# Nanobody CDR Substitutions Against a Helix-Hairpin-Helix Domain

## The starting interface

The target is a helix-hairpin-helix domain-containing protein from Verrucomicrobiaceae; domains of this family commonly bind DNA. The binder is a nanobody of 122 residues, numbered sequentially along the chain rather than by an antibody scheme. All structures here are predicted, and every effect on binding is likewise a calculation, drawn from how a structure prediction model rates the interface, not a laboratory measurement.

Target sequence: MIVTGESALYHRQPAEQAGPGRIDINFGSQQELESLPGIGPVLAKAIMAARPFSSVEDLVRVRGVGSTQVEKLRPLIKAGRGRRSVDLR

Starting design: QVQLVESGGGLVQAGGSLRLSCAASGSISNLDSRGWYRQAPGKQRELVAVIFRDGRTEYADSVEGRSTISSDNAKNTVYLQLSSLKPEDTAVYYCNAKRKPGDPISGFDHYWGQGTQVTVSS

In the starting model, the nanobody's CDR2 and CDR3 grip the target loop R51–S54. Binder F52 packs on target P52, F53 and S54, binder V50 packs on P52, and binder R56 hydrogen-bonds to the backbone of S54. Binder H110 and K98 reach backbone around target A49–P52. On another side, binder L47, E58 and A60 pack on target F27, while binder E58 and E64 engage target R81, E64 through a salt bridge.

## CDR1, CDR3 and the target's arginines

The first mutant carries S33V in CDR1 and G102D in CDR3. S33 only grazes target P52, and the backbone of G102 hydrogen-bonds to target R61. The mutant ranks lower than the starting design, which remains the current lead. V33 now packs on P52, but D102 has no steady target contact, and H110 loses its hydrogen bond to the R51 backbone. Those lost polar contacts probably outweigh the added packing.

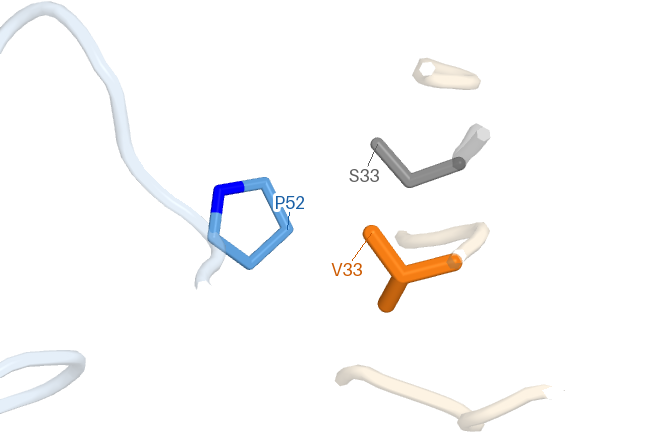
Close-up of S33V with target residue P52; the old side chain is gray, the new one orange and the target blue. Here and below, any dashes link polar atoms that lie close in one sampled model; the description keeps to bonds found in a majority of the models.

The next mutant combines E58D, D103G, F108Y and H110R. E58 packs on target F27 and G80 and bonds to the R81 backbone; H110 bonds to the backbone of A49 and R51. D103 lightly touches R61, and F108 has no steady contact. Computed binding goes up, and all four substitutions enter the current lead. D58 keeps the old contacts and adds a salt bridge with R81, despite sitting near the like-charged target D24. R110 retains H110's backbone bonds. Opposite charges at D58 and R81 may help, though the four effects are not separated.

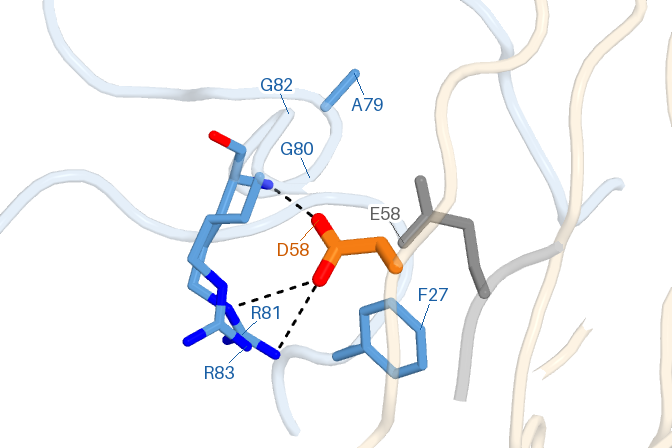
Close-up of E58D with target residues F27, A79, G80, R81, G82 and R83.

## CDR2 at the P52–S54 loop

F52W and I105P come next. F52 packs on target P52, F53 and S54, whereas I105 in CDR3 has no steady target contact. This mutant ranks higher and becomes the current lead. W52 covers the same three residues, and R110 gains packing on A50, while D58 gives up its salt bridge with R81. The larger aromatic surface of tryptophan may contribute, but the contact changes do not clearly explain the gain.

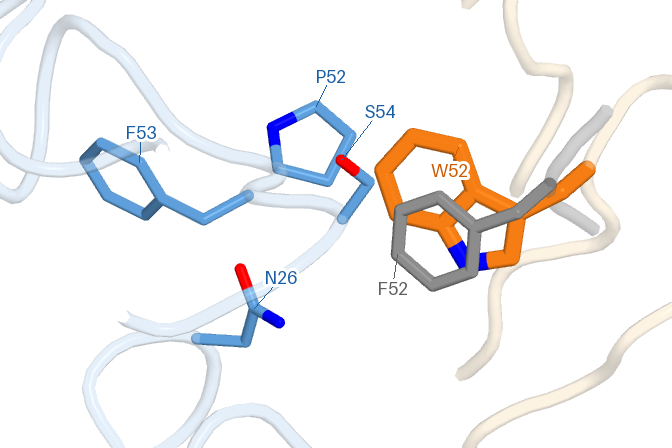
Close-up of F52W with target residues N26, P52, F53 and S54.

Another mutant joins S33E, D54Y, P101W and R110Y. S33 brushes P52, the backbone of D54 bonds to target R84, and P101 packs on R61. R110 bonds to the backbone of A49, A50 and R51 and packs on A50. The combination is predicted to be severely damaging, so the current lead stands. The model cannot place the mutant with confidence, leaving no new contacts to interpret. Loss of arginine's charge at 110 is one possible factor among four.

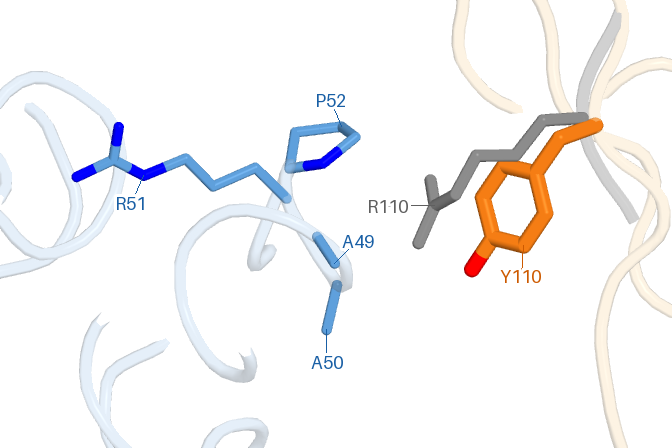
Close-up of R110Y, laid onto the earlier design's pose, with target residues A49, A50, R51 and P52.

W52R and D58E are then tried together. W52 packs on P52, F53 and S54; D58 packs on F27 and G80 and bonds to the backbone of R81 and G82. Computed binding drops sharply, and neither substitution is kept. With the predicted placement uncertain, new contacts cannot be assigned. Replacing an aromatic side chain with a charged one beside P52 and F53 is a plausible cause, but the pair does not isolate it.

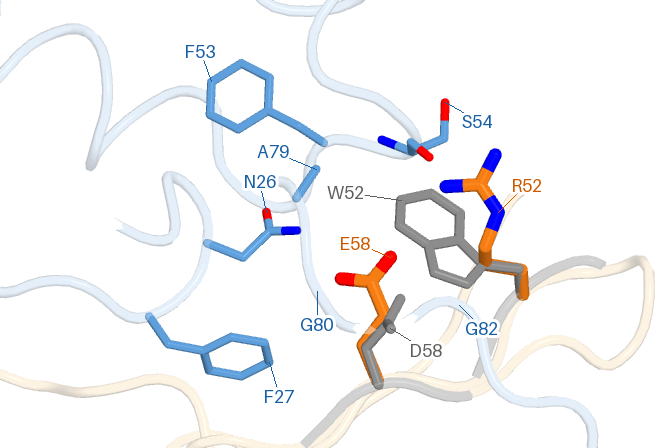
Close-up of D58E and W52R, laid onto the earlier design's pose, with target residues N26, F27, F53, S54, A79, G80 and G82.

The following mutant has D54R and Y59E. The backbone of D54 bonds to target R84, and Y59 makes slight contact with F27 and R81. The pair is predicted to be advantageous and is carried forward. R54 has no steady target contact, but E59 packs on target R83 and forms a salt bridge with it, while R56 gains a bond to the A79 backbone. The opposite charges of E59 and R83 offer a possible reason, without proving which substitution matters.

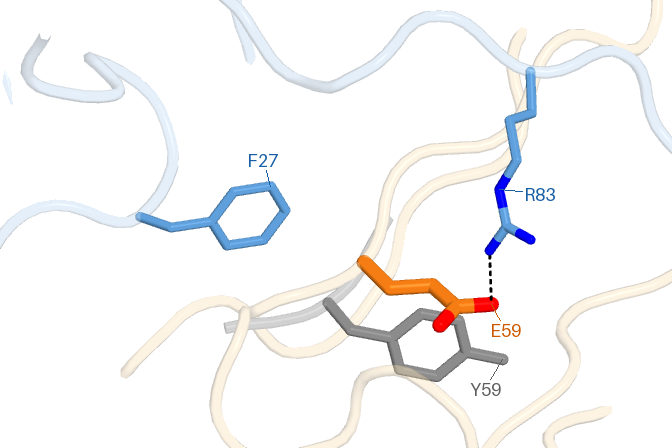
Close-up of Y59E with target residues F27 and R83.

W52I and R110V change both CDR2 and CDR3. W52 holds its packing on P52, F53 and S54. R110 bonds to the backbone of A49, A50 and R51 and packs on A50, although its positive charge lies near that of target R61. This mutant ranks far lower, leaving the current lead unchanged. No reliable binding pose emerges. The substitutions remove an aromatic ring and a charged, polar side chain, either of which may matter.

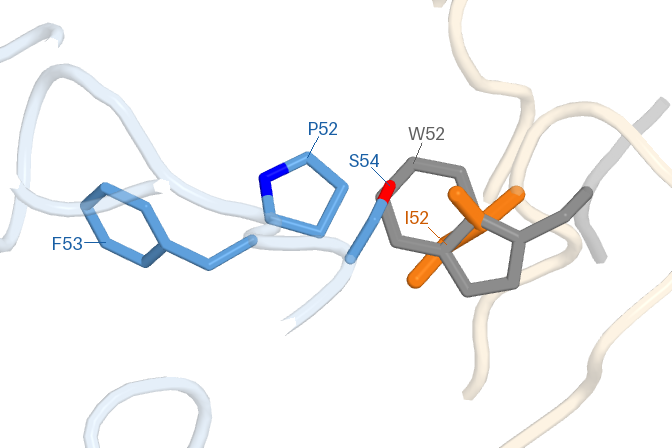
Close-up of W52I with target residues P52, F53 and S54.

## CDR2 and CDR3 together

E59Y returns position 59 to its starting residue, alongside K98V. E59 has its salt bridge with target R83; K98 packs on P52 but lies near the like-charged R61. Computed binding goes up again, and both substitutions join the current lead. Y59 now only skims F27, and V98 lightly meets P52. Removing K98's positive charge near R61 may more than offset the lost salt bridge, though the two changes remain entangled.

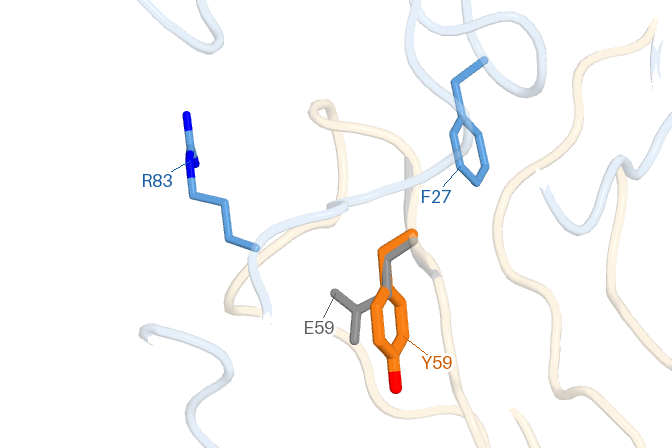
Close-up of E59Y with target residues F27 and R83.

R56S and V98F form the next pair. R56 bonds to the backbone of S54 and A79, while V98 touches P52 lightly. The mutant ranks lower, and the current lead is retained. F98 packs on P52 and R61, but S56 has only a faint contact with G82. Binder K100 also packs on R61 and forms a salt bridge with the binder's own D58. Loss of R56's two backbone bonds is the likelier cost.

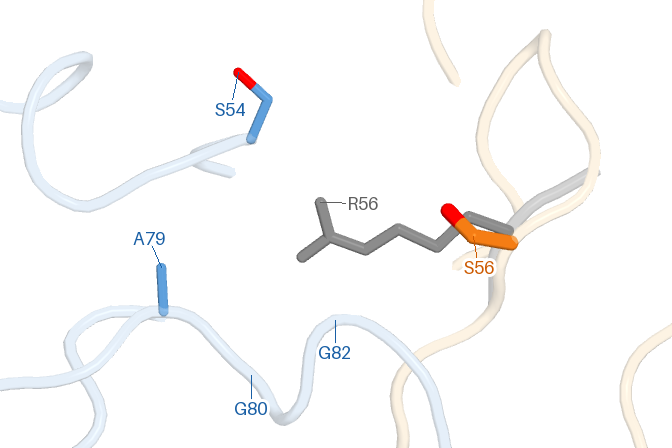
Close-up of R56S with target residues S54, A79, G80 and G82.

V50G and D58S alter two CDR2 positions. V50 packs on P52; D58 packs on F27 and G80 and bonds to the R81 backbone. Together they are predicted to be strongly damaging, and the current lead does not change. The interface can no longer be modelled confidently. Glycine removes V50's nonpolar side chain and serine removes D58's negative charge, so either loss could contribute.

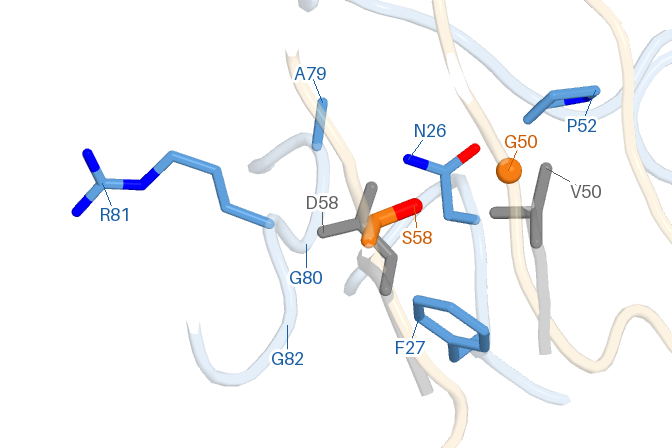
Close-up of D58S and V50G with target residues N26, F27, P52, A79, G80, R81 and G82.

Y108F and R110G turn to CDR3. Y108 packs on R61; R110 bonds to the backbone of A50 and R51 and packs on A50, still near like-charged R61. Computed binding goes down, so both are dropped. The pose shifts, and neither F108 nor G110 keeps a steady target contact. Glycine has no side chain with which to replace R110's bonds, a likely part of the loss.

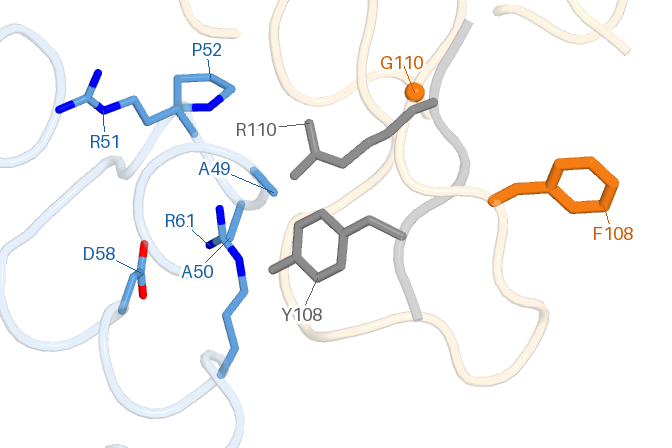
Close-up of R110G and Y108F with target residues A49, A50, R51 and P52, binder residue D58, and target residue R61.

## The P52 loop and its surroundings

W52E and R56I are paired next. W52 packs on P52, F53 and S54, and R56 bonds to the backbone of S54 and A79. The mutant ranks far lower and is set aside. Its placement is too uncertain to give new contacts. Glutamate lacks tryptophan's aromatic surface, and isoleucine cannot supply arginine's hydrogen bonds; the result does not apportion the damage.

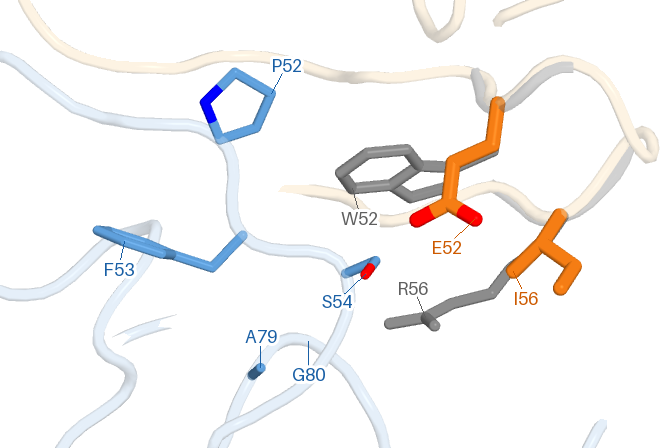
Close-up of R56I and W52E, laid onto the earlier design's pose, with target residues P52, F53, S54, A79 and G80.

W52D is then combined with Y59F. W52 has the same packing on the P52–S54 loop, while Y59 barely reaches F27. Predicted binding falls steeply, and the current lead holds its place. The model offers no trustworthy pose. Putting a small, charged side chain where an aromatic one packs is the more evident disruption, but Y59F is not tested separately.

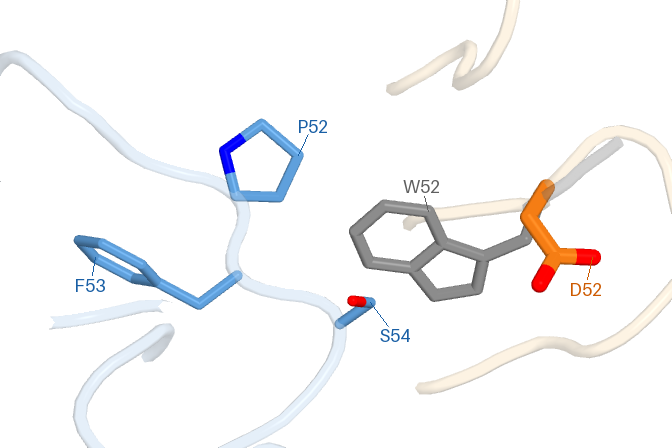
Close-up of W52D, laid onto the earlier design's pose, with target residues P52, F53 and S54.

S33I and R110K follow. S33 lightly touches P52, and R110 has its backbone bonds to A50 and R51 plus packing on A50. The pair is predicted to be damaging, to a lesser degree, and is not adopted. I33 still only brushes P52. K110 bonds to the backbone of A49 and R51 but loses the A50 contacts, suggesting that positive charge alone does not fully replace arginine.

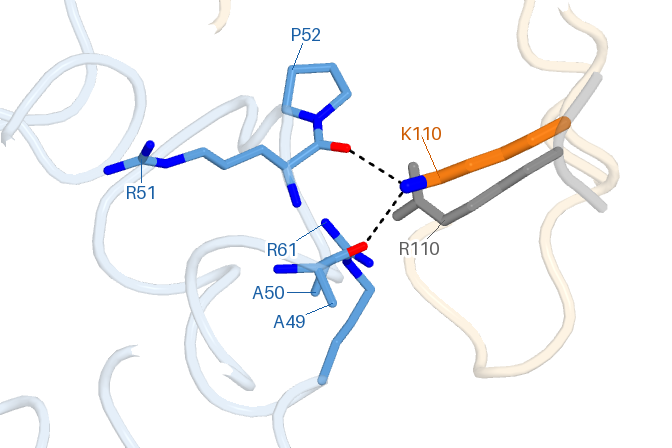
Close-up of R110K with target residues A49, A50, R51, P52 and R61.

Another two-site mutant contains W52V and R110F. W52 covers P52, F53 and S54; R110 provides the A50 and R51 backbone bonds and packs on A50. Computed binding declines markedly, so the current lead persists. A dependable arrangement is absent from the prediction. Valine is smaller than tryptophan and not aromatic, while phenylalanine cannot replace arginine's polar bonds; both losses may count.

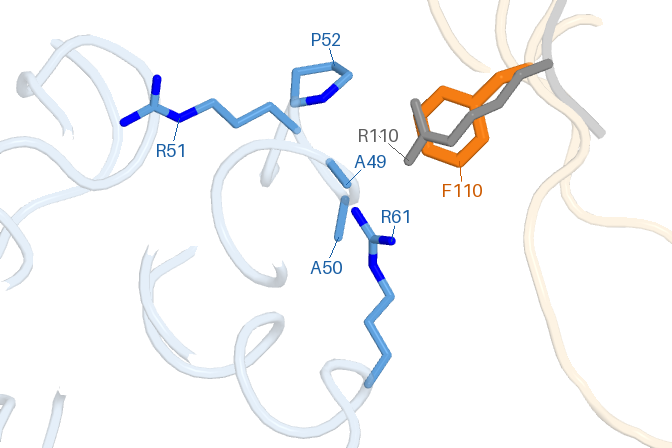
Close-up of R110F, laid onto the earlier design's pose, with target residues A49, A50, R51, P52 and R61.

W52Y, R56I, D58E and Y59A change four CDR2 positions. W52 packs on the P52–S54 loop, R56 bonds to the S54 and A79 backbone, D58 engages F27, G80 and R81, and Y59 grazes F27. The mutant ranks far below the current lead, which is kept. Its binding mode is left unresolved. Loss of R56's polar bonds may contribute, but tyrosine at 52 cannot be judged on its own here.

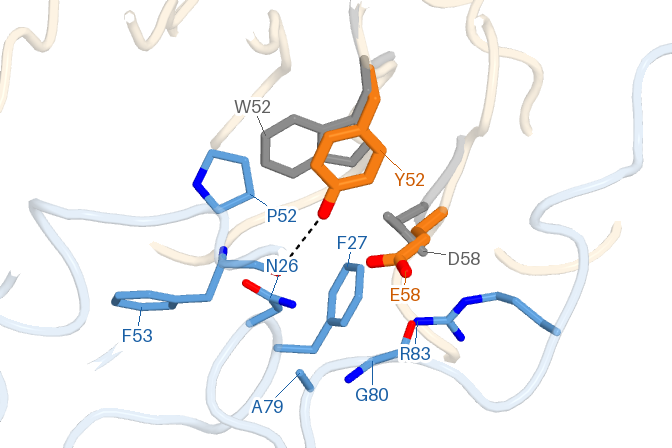
Close-up of D58E and W52Y with target residues N26, F27, P52, F53, A79, G80 and R83.

Y59R and R110H bring charge to one position and restore the starting residue at the other. Y59 slightly touches F27; R110 bonds to the backbone of A50 and R51 and packs on A50. Computed binding goes down, and the current lead is unaltered. R59 lies near like-charged R83, while H110 only lightly contacts A49 and R51. Repulsion at 59 and weaker contact at 110 are both plausible reasons.

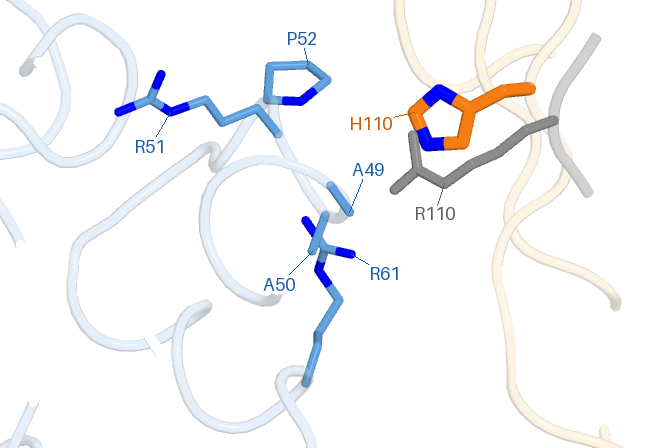
Close-up of R110H with target residues A49, A50, R51, P52 and R61.

S33Y, V50L, D58P and Y108K span all three CDRs. S33 brushes P52, V50 packs on P52, D58 packs on F27 and G80 and bonds to the R81 backbone, and Y108 packs on R61. The combination is predicted to be highly damaging and is rejected. Y33 gains packing and a backbone bond at S54, and L50 still packs on P52. However, W52 leaves P52 and F53, R56 loses its S54 bond and nears like-charged R81, and K108 has no steady contact. Proline also removes D58's negative charge, a possible contributor.

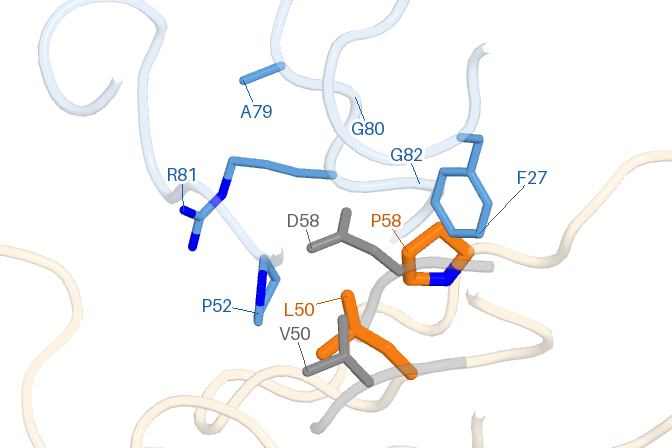
Close-up of D58P and V50L with target residues F27, P52, A79, G80, R81 and G82.

## The resulting interface

The best design is the lead established by E59Y and K98V. It ranks far higher than the starting design, with a confidently predicted interface. Relative to the start, it carries F52W, D54R, E58D, K98V, D103G, I105P, F108Y and H110R.

Best design: QVQLVESGGGLVQAGGSLRLSCAASGSISNLDSRGWYRQAPGKQRELVAVIWRRGRTDYADSVEGRSTISSDNAKNTVYLQLSSLKPEDTAVYYCNAVRKPGGPPSGYDRYWGQGTQVTVSS

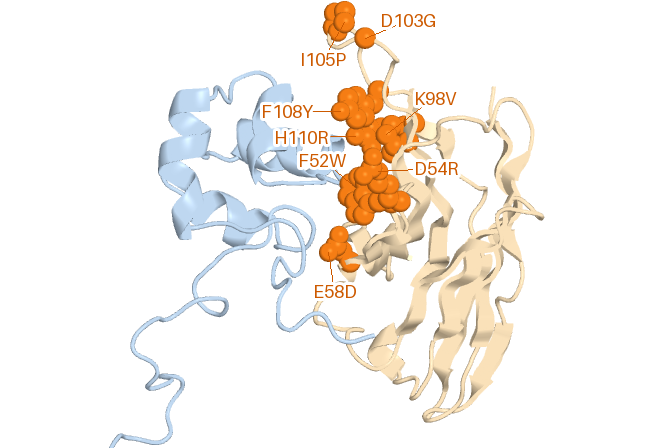
The whole final complex, with the target pale blue, the binder pale orange and side chains that differ from the start shown as orange spheres.

## What this target wants from a binder

The predictions favor a large aromatic side chain at binder 52, against target P52, F53 and S54. Phenylalanine serves the starting design and tryptophan the best one. Charged or smaller aliphatic replacements appear only in strongly damaging combinations; tyrosine does too, but alongside three other changes. A modest nonpolar residue, valine, suits position 50 beside P52.

Around this patch, the predictions favor arginine at 56 and 110, where it bonds to exposed target backbone. Every replacement tried at 56, and every one tried for R110, accompanies a loss, though always with other substitutions. An acid at 58 suits the region near target F27, G80 and R81; aspartate is in the best design, but glutamate also works in the starting one. Framework E64 adds a salt bridge with R81.

It seems wise to avoid extra positive charge near target R61 and R83, and to be wary of bulk at 98 and 33, where better local packing does not bring better predicted binding. Tyrosine is favored at 108 and suits 59, although glutamate at 59 also appears in an improved design. The roles of R54, G103 and P105 remain open: they arrive with other changes and show no steady target contacts that would explain a benefit.